Fitting a nanobody to an Spx/MgsR family regulator

A surface rich in alanine and leucine offers plenty of nonpolar contact, but few distinctive features to hold a partner in one orientation. That was the problem at this site on an Spx/MgsR family transcriptional regulator from Alphaproteobacteria, where such helices flanked a hydrophobic strand, with glutamates and other polar residues scattered among them.

The target sequence: MIVVYGLKTCDSCTKARRWLGDAGLDHRFVDLRATPPASERLARWADALGGGALGAGALVNRRSITWRGLDAAERAEAEDASGALALVARHPSLIKRPVIEIEAETPGEPVVLQGWTEATRAALANTASAGA

The starting nanobody: QVQLQESGGGLVQPGGSLRLSCAASGFGVRHLFMSWVRQAPGEGREWVSSIDVVKGVTYYDDSVKGRFTIARDNVKNTLYLLMDSLKSDDTAVYYCTTIARDRRTGILLAVWGQGTQVTVSS

Backbone model:
């Protein structure tokens, strides 16, 4: 199962859902405002995206309006892994979208892709399947 | 377990060349999709290049097309990034990553290397 996490108003998230539908790939959508991710899920995403500062930093959208509204102390929080995770937990709109889990309902950690890029589409085409 | 170890980074002058290597160790997985990702100090991470291991199809970010070449040696289980015409903007830690299936369980997994520093300066 493919799970797309994003916002209903996010253009990249809409494009991702359309592409998956056109490709015949079963998927579901989770709205980050309606269903904010738990701290455990955020940590798993950071680990899947490279771990440490690389993975946690990948989650933070530094070009968002929410980021611009943070004070200097809050922005400094995002410089380390635990601070970045705490920050996006308080402000789910900071999460760089979409976040896509591949095989989310199998044992173990899901594979996580982020952003709607050529790399993400290629990874989905080469690793996901419509079924067995 | 699968581990990835990058090497081949270093200091080089603008216009120079480097070859990065990513040695994959460990049995029991089928690699499906492998990538190079980079992160400069104080910057967000950037995808650089990918290869579909099965079909051999390669993908490049526009910023590196024509300058970088991704390749894989299936016998040595090693991923390469050949970097030519290097620019100061290419300075970053370069990470190798793979999406693979465990051959015994069929579970899909992702693994990241520790990174190798590339510095382009005059």
């Amino acid at each position: 199962m493919i799970v797309v996490y994003g916002l209903k108003t996010c253009d990249s998230c809409t494009k991702a859902r359309r592409w998956l539908g056109d490709a015949g790939l079963d998927h579901r959508f989770v709205d980050l405002r309606a269903t904010p991710p738990a701290s455990e899920r955020l940590a798993r995403w950071a680990d899947a995206l490279g771990g440490g500062a690389l993975g946690a930093g990948a989650l933070v959208n530094r070009r968002s309006i929410t980021w611009r509204g943070l004070d200097a102390a809050e922005r400094a929080e995002a410089e380390d892994a635990s601070g970045a995770l705490a920050l996006v937990a308080r402000h789910p709109s900071l999460i760089k979208r979409p976040v896509i889990e591949i095989e989310a309902e199998t044992p173990g950690e899901p594979v996580v892709l982020q952003g709607w890029t050529e790399a993400t589409r290629a990874a989905l085409a080469n690793t996901a399947s419509a079924g067995a | 377990q699968v581990q990835l170890q990058e090497s081949g980074g270093g200091l080089v002058q603008p216009g120079g060349s480097l070859r990065l290597s990513c040695a994959a160790s460990g049995f029991g997985v089928r690699h499906l999709f492998m990538s190079w990702v980079r992160q400069a100090p104080g910057e967000g991470r950037e995808w650089v290049s990918s290869i579909d291991v099965v079909k051999g199809v390669t993908y490049y970010d526009d910023s590196v097309k024509g300058r970088f070449t991704i390749a894989r040696d299936n016998v040595k289980n090693t991923l390469y990034l050949l970097m030519d015409s290097l620019k100061s903007d290419d300075t970053a830690v370069y990470y190798c990553t793979t999406i693979a299936r465990d051959r015994r369980t069929g579970i899909l997994l992702a693994v990241w290397g520790q990174g190798t520093q590339v510095t382009v300066s005059s």

All structures and outcomes here were computed predictions, and none was checked by experiment. Residues are numbered sequentially along each chain, not by an antibody scheme. A script made each mutant from the parent, meaning the best design so far, so edits always refer to the binder.

The first mutant, I99T in CDR3, scored far below the parent. The isoleucine had rested against target V111 and T127, and with threonine the nanobody could not be placed reliably. Threonine keeps the branching but is smaller and more polar, which probably suited this nonpolar contact poorly.

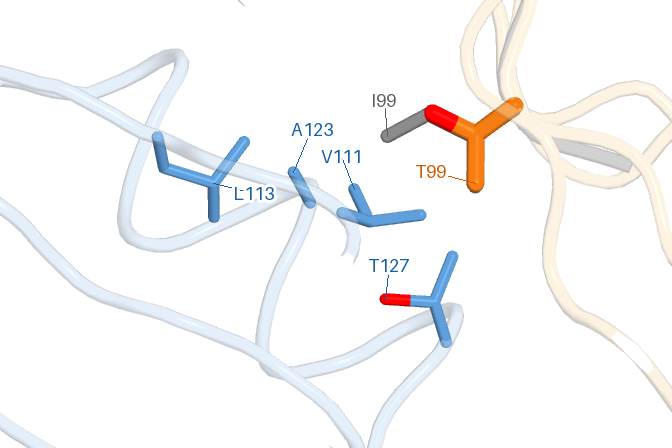
I99T overlaid on the parent's pose, with the old side chain gray, the new one orange, and target V111, L113, A123 and T127 blue. These views use one predicted model apiece and draw its polar contacts as dashes; some don't hold up in repeat predictions, and the text doesn't count them.

Y59N, in CDR2, also came in far below the parent. The tyrosine had lain across target E118 and A122, and the mutant's position was uncertain. A short amide presumably could not cover that helix as the ring had.

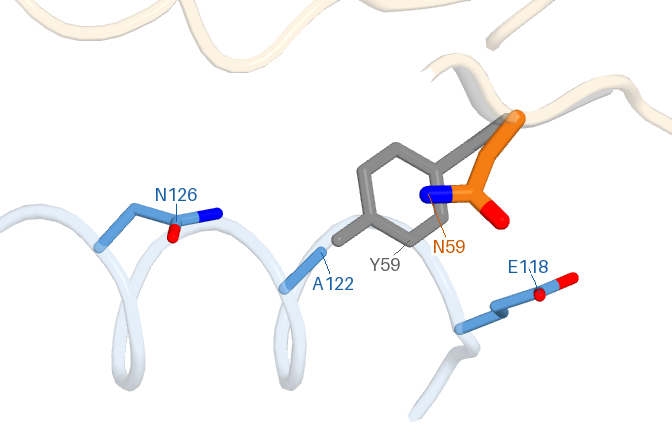
Y59N overlaid on the parent's pose, beside target E118, A122 and N126.

D52S/K55H/Y59L, all in CDR2, scored far below the parent. Binder D52 had hydrogen-bonded to target N126 and Y59 had covered the same helix, while K55 had no steady partner. No dependable complex emerged, and the effects of the edits could not be separated.

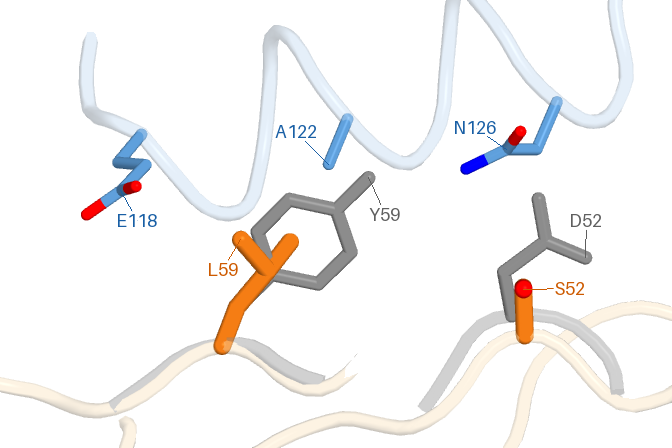
Y59L and D52S overlaid on the parent's pose, with target E118, A122 and N126.

With R101M in CDR3, the design fell far below the parent. The arginine had formed a salt bridge with target E103 and a hydrogen bond to the backbone of target T127. Methionine is long but can supply neither, a likely reason that no clear binding arrangement was predicted.

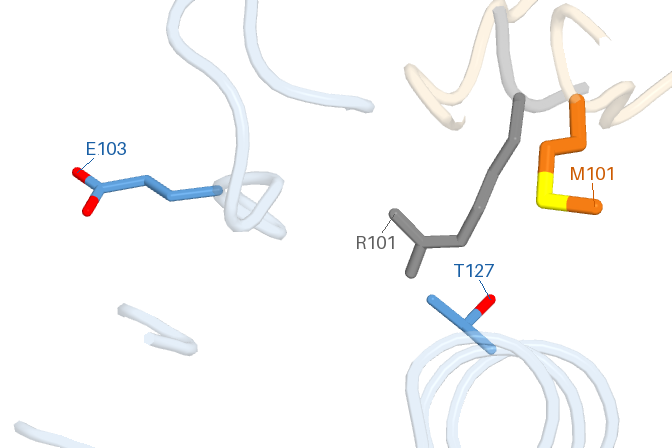
R101M beside target E103 and T127.

L32Q/D52N/K55Y scored far below the parent too. Binder L32, in CDR1, had touched target T127, next to the bond between binder D52 and target N126. The mutant had no trustworthy placement. Losing the leucine's nonpolar surface or the aspartate's charge may have mattered, as may the new tyrosine.

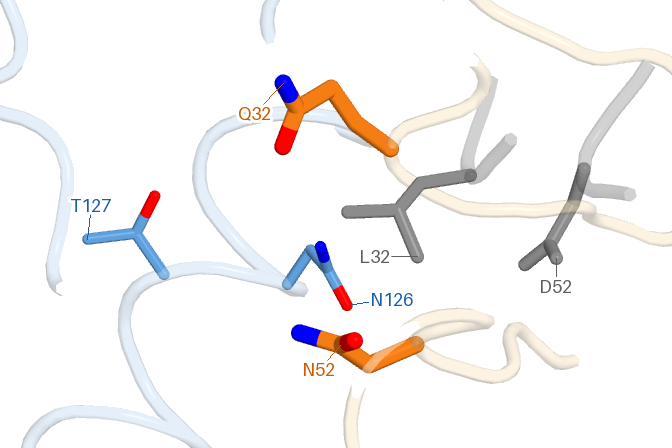
L32Q and D52N near target N126 and T127.

The CDR3 edit L109R landed far below the parent. The leucine had only grazed target V111, so its contacts hardly explain why the predicted complex became unreliable. A long, charged side chain may have been unwelcome beside the hydrophobic strand, or may have disturbed the loop.

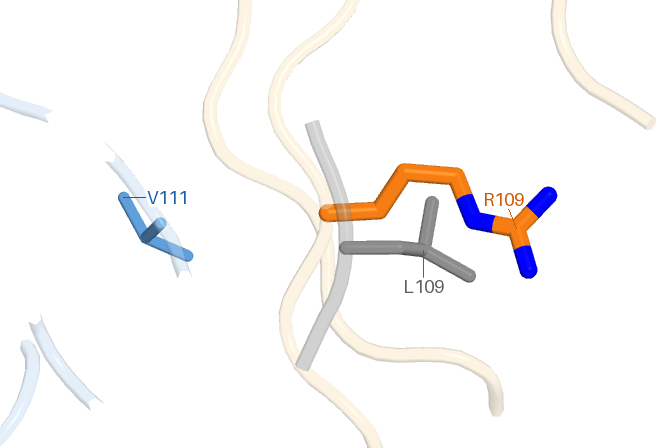
L109R next to target V111.

F33I/I107E/L108I scored far below the parent. In CDR1, F33 had covered target A122, A123 and N126. In CDR3, I107 had met target P107, and L108 had met target I102 and V111. With these hydrophobic contacts altered together and a charge added, the nanobody found no convincing position, and no single edit could be blamed.

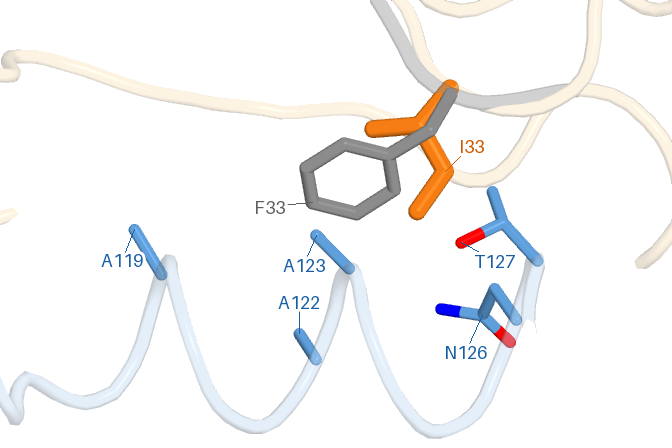
F33I overlaid on the parent's pose, among target A119, A122, A123, N126 and T127.

H31L/V57I/A110Q scored far above the parent and replaced it. In CDR3, A110 had merely brushed target V111, whereas glutamine lay against target A48 and V111 and hydrogen-bonded to the backbone of V112. Positions 31 in CDR1 and 57 in CDR2 had no steady target contact before or after. Elsewhere, binder L32 let go of target T127, and binder L108 of target I102. An amide reaching the strand's backbone is the most visible explanation for the gain, although A110Q was never tested alone.

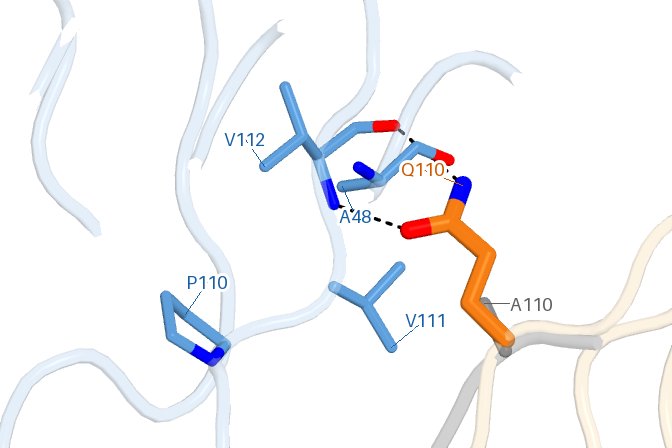
A110Q with target A48, P110, V111 and V112.

F33L scored above this new parent and was carried forward. The phenylalanine had contacted target A122 and A123, and leucine kept only A123. Framework residue W47 gained a contact with target T117, while binder I99 lost target T127. The smaller side chain may have let the nanobody settle more comfortably against the alanine-rich helix.

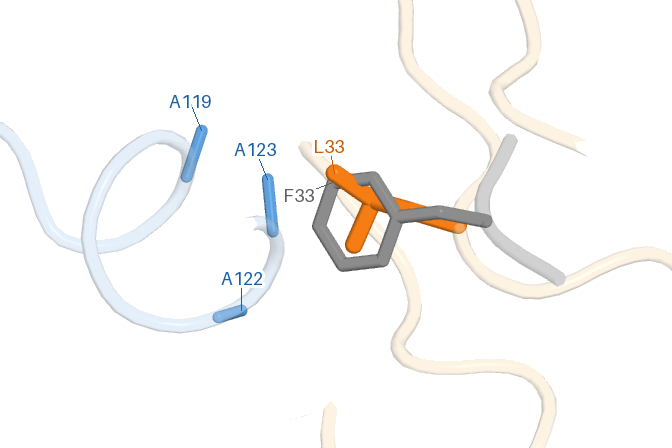
F33L facing target A119, A122 and A123.

D52Q/R101N/I107W dropped far below the parent. Binder Q52 only skimmed target A122 and N126, without the aspartate's hydrogen bond. Binder N101 lost the arginine's links to target E103 and T127 and scarcely reached A130. The tryptophan leaned on target T106, replacing a faint touch on P107, but binder L108 lost target E103 and binder Q110 lost target A48. The missing polar interactions probably outweighed the added ring.

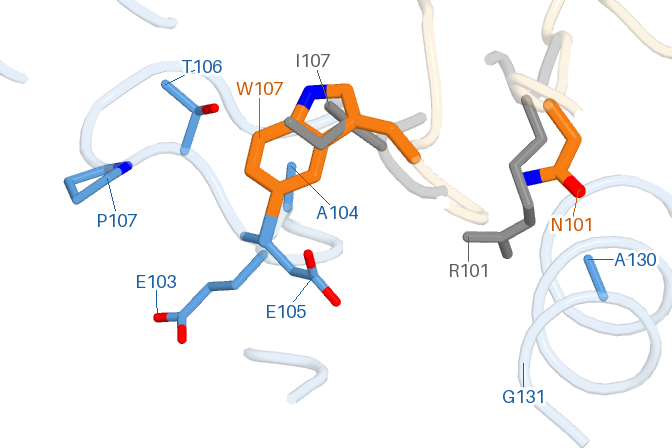
R101N and I107W near target E103, T106, P107 and A130.

I99Y scored far below the parent. Where isoleucine had contacted only target V111, tyrosine also reached L113, A123 and T127. Binder L32 and L33 gained contacts as well, and W47 shifted from target T117 to E118. However, binder Q110 lost both target A48 and its bond to the V112 backbone. The ring seems to have wedged the interface into a less favorable arrangement. Together with I99T, this suggested that the position needed both nonpolar character and moderate size.

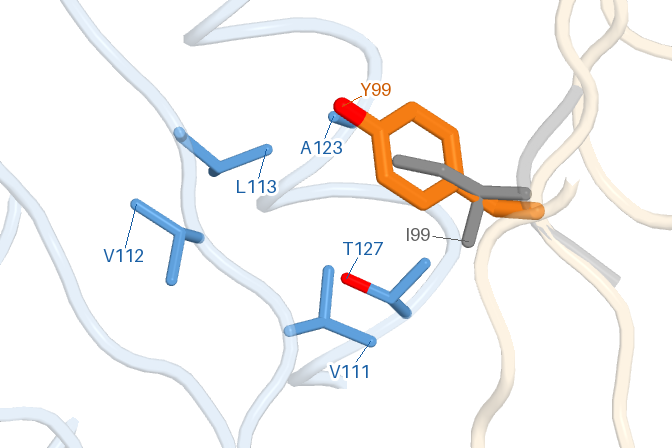
I99Y among target V111, V112, L113, A123 and T127.

L33F/L109I/Q110A came out far below the parent. The restored phenylalanine covered target A122, A123 and N126, binder W47 lost target T117, and position 109 still only grazed target V111. Alanine at 110 kept target V111 but gave up A48 and the backbone bond. This was consistent with a useful role for glutamine, though undoing F33L probably contributed too.

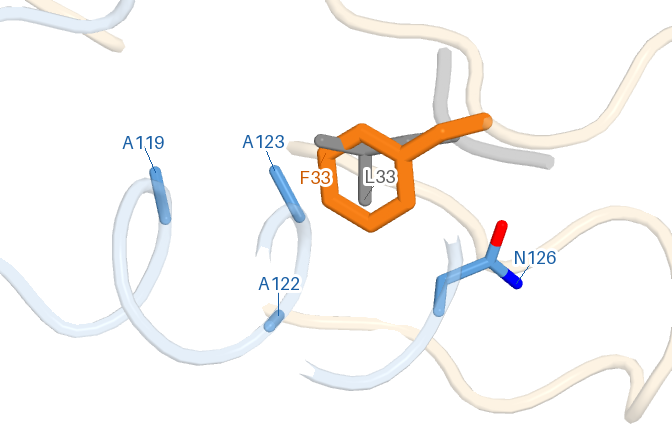
L33F beside target A119, A122, A123 and N126.

S50R/L108W/Q110S scored far below the parent. Binder S50, in CDR2, had sat at the edge of target A119, L108 had nestled against target E103, V111 and T127, and Q110 had bonded to the strand. The mutant could not be positioned with confidence. Crowding by arginine or tryptophan and the short reach of serine were all plausible causes.

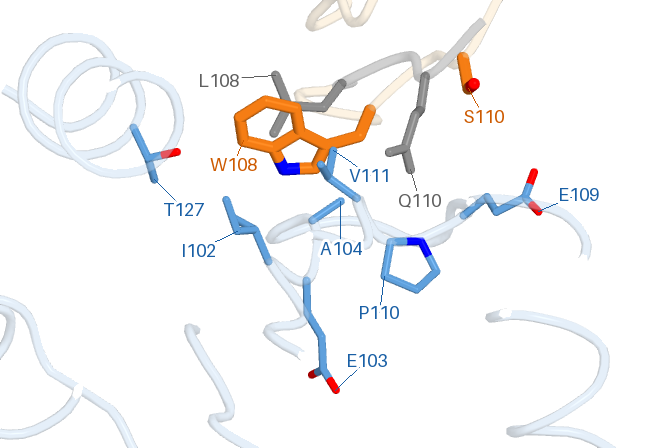
L108W and Q110S with target residues including I102, E103, V111 and T127.

D52Y put the design far below the parent. Aspartate had supplied the hydrogen bond to target N126, and tyrosine left the binding geometry unresolved. This edit isolated a position where serine, asparagine and glutamine had appeared only in combinations, all scoring poorly. A compact carboxylate appeared to suit the target's amide best.

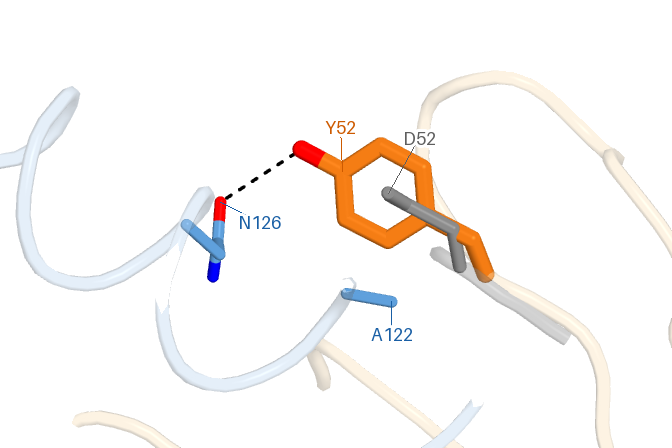
D52Y next to target A122 and N126.

V54Q, in CDR2, scored about level with the parent and was not kept. Valine had made only glancing contact with target N126, and glutamine found no steady partner, so there was apparently little at stake.

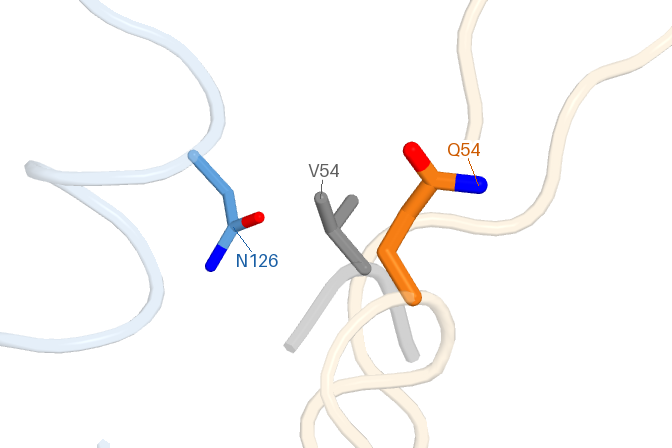
V54Q near target N126.

The best design overall carried H31L/F33L/V57I/A110Q. It scored far above the starting nanobody, and its interface was predicted with confidence.

Its sequence: QVQLQESGGGLVQPGGSLRLSCAASGFGVRLLLMSWVRQAPGEGREWVSSIDVVKGITYYDDSVKGRFTIARDNVKNTLYLLMDSLKSDDTAVYYCTTIARDRRTGILLQVWGQGTQVTVSS

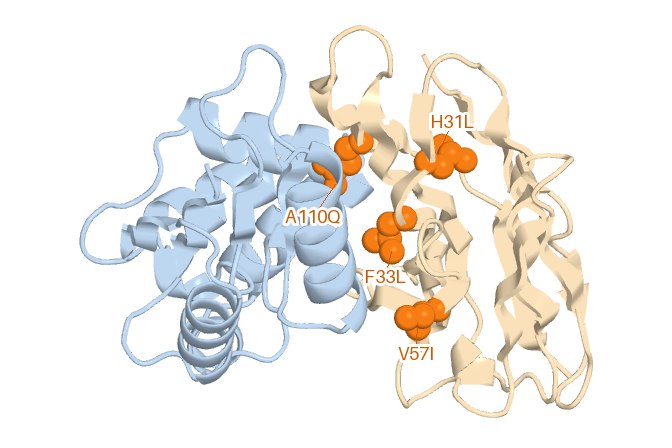
The final complex, with the target pale blue, the binder pale orange, and side chains that differ from the start as orange spheres.

Against this target, the predictions favored medium-sized hydrophobic side chains surrounded by well-placed polar ones. The nonpolar contacts included binder L33 on target A123, binder I99 and L108 on target V111, and the ring of binder Y59 across target E118 and A122. The polar positions favored aspartate at 52 for target N126, arginine at 101 for target E103 and the T127 backbone, and probably glutamine at 110 for the target's V112 backbone. The binder's framework also took part, with Q39, R45, Y95 and W112 around target L54, and W47 on target T117 and A119, although no edit tested those positions.

The predictions argued against a small polar residue or a large ring at 99, a short amide at 59, a bulky ring at 52, losing the arginine at 101, and adding one at 109. Touching more of the target was no guarantee of stronger predicted binding: leucine at 33 and isoleucine at 99 each scored above an aromatic alternative that reached more residues.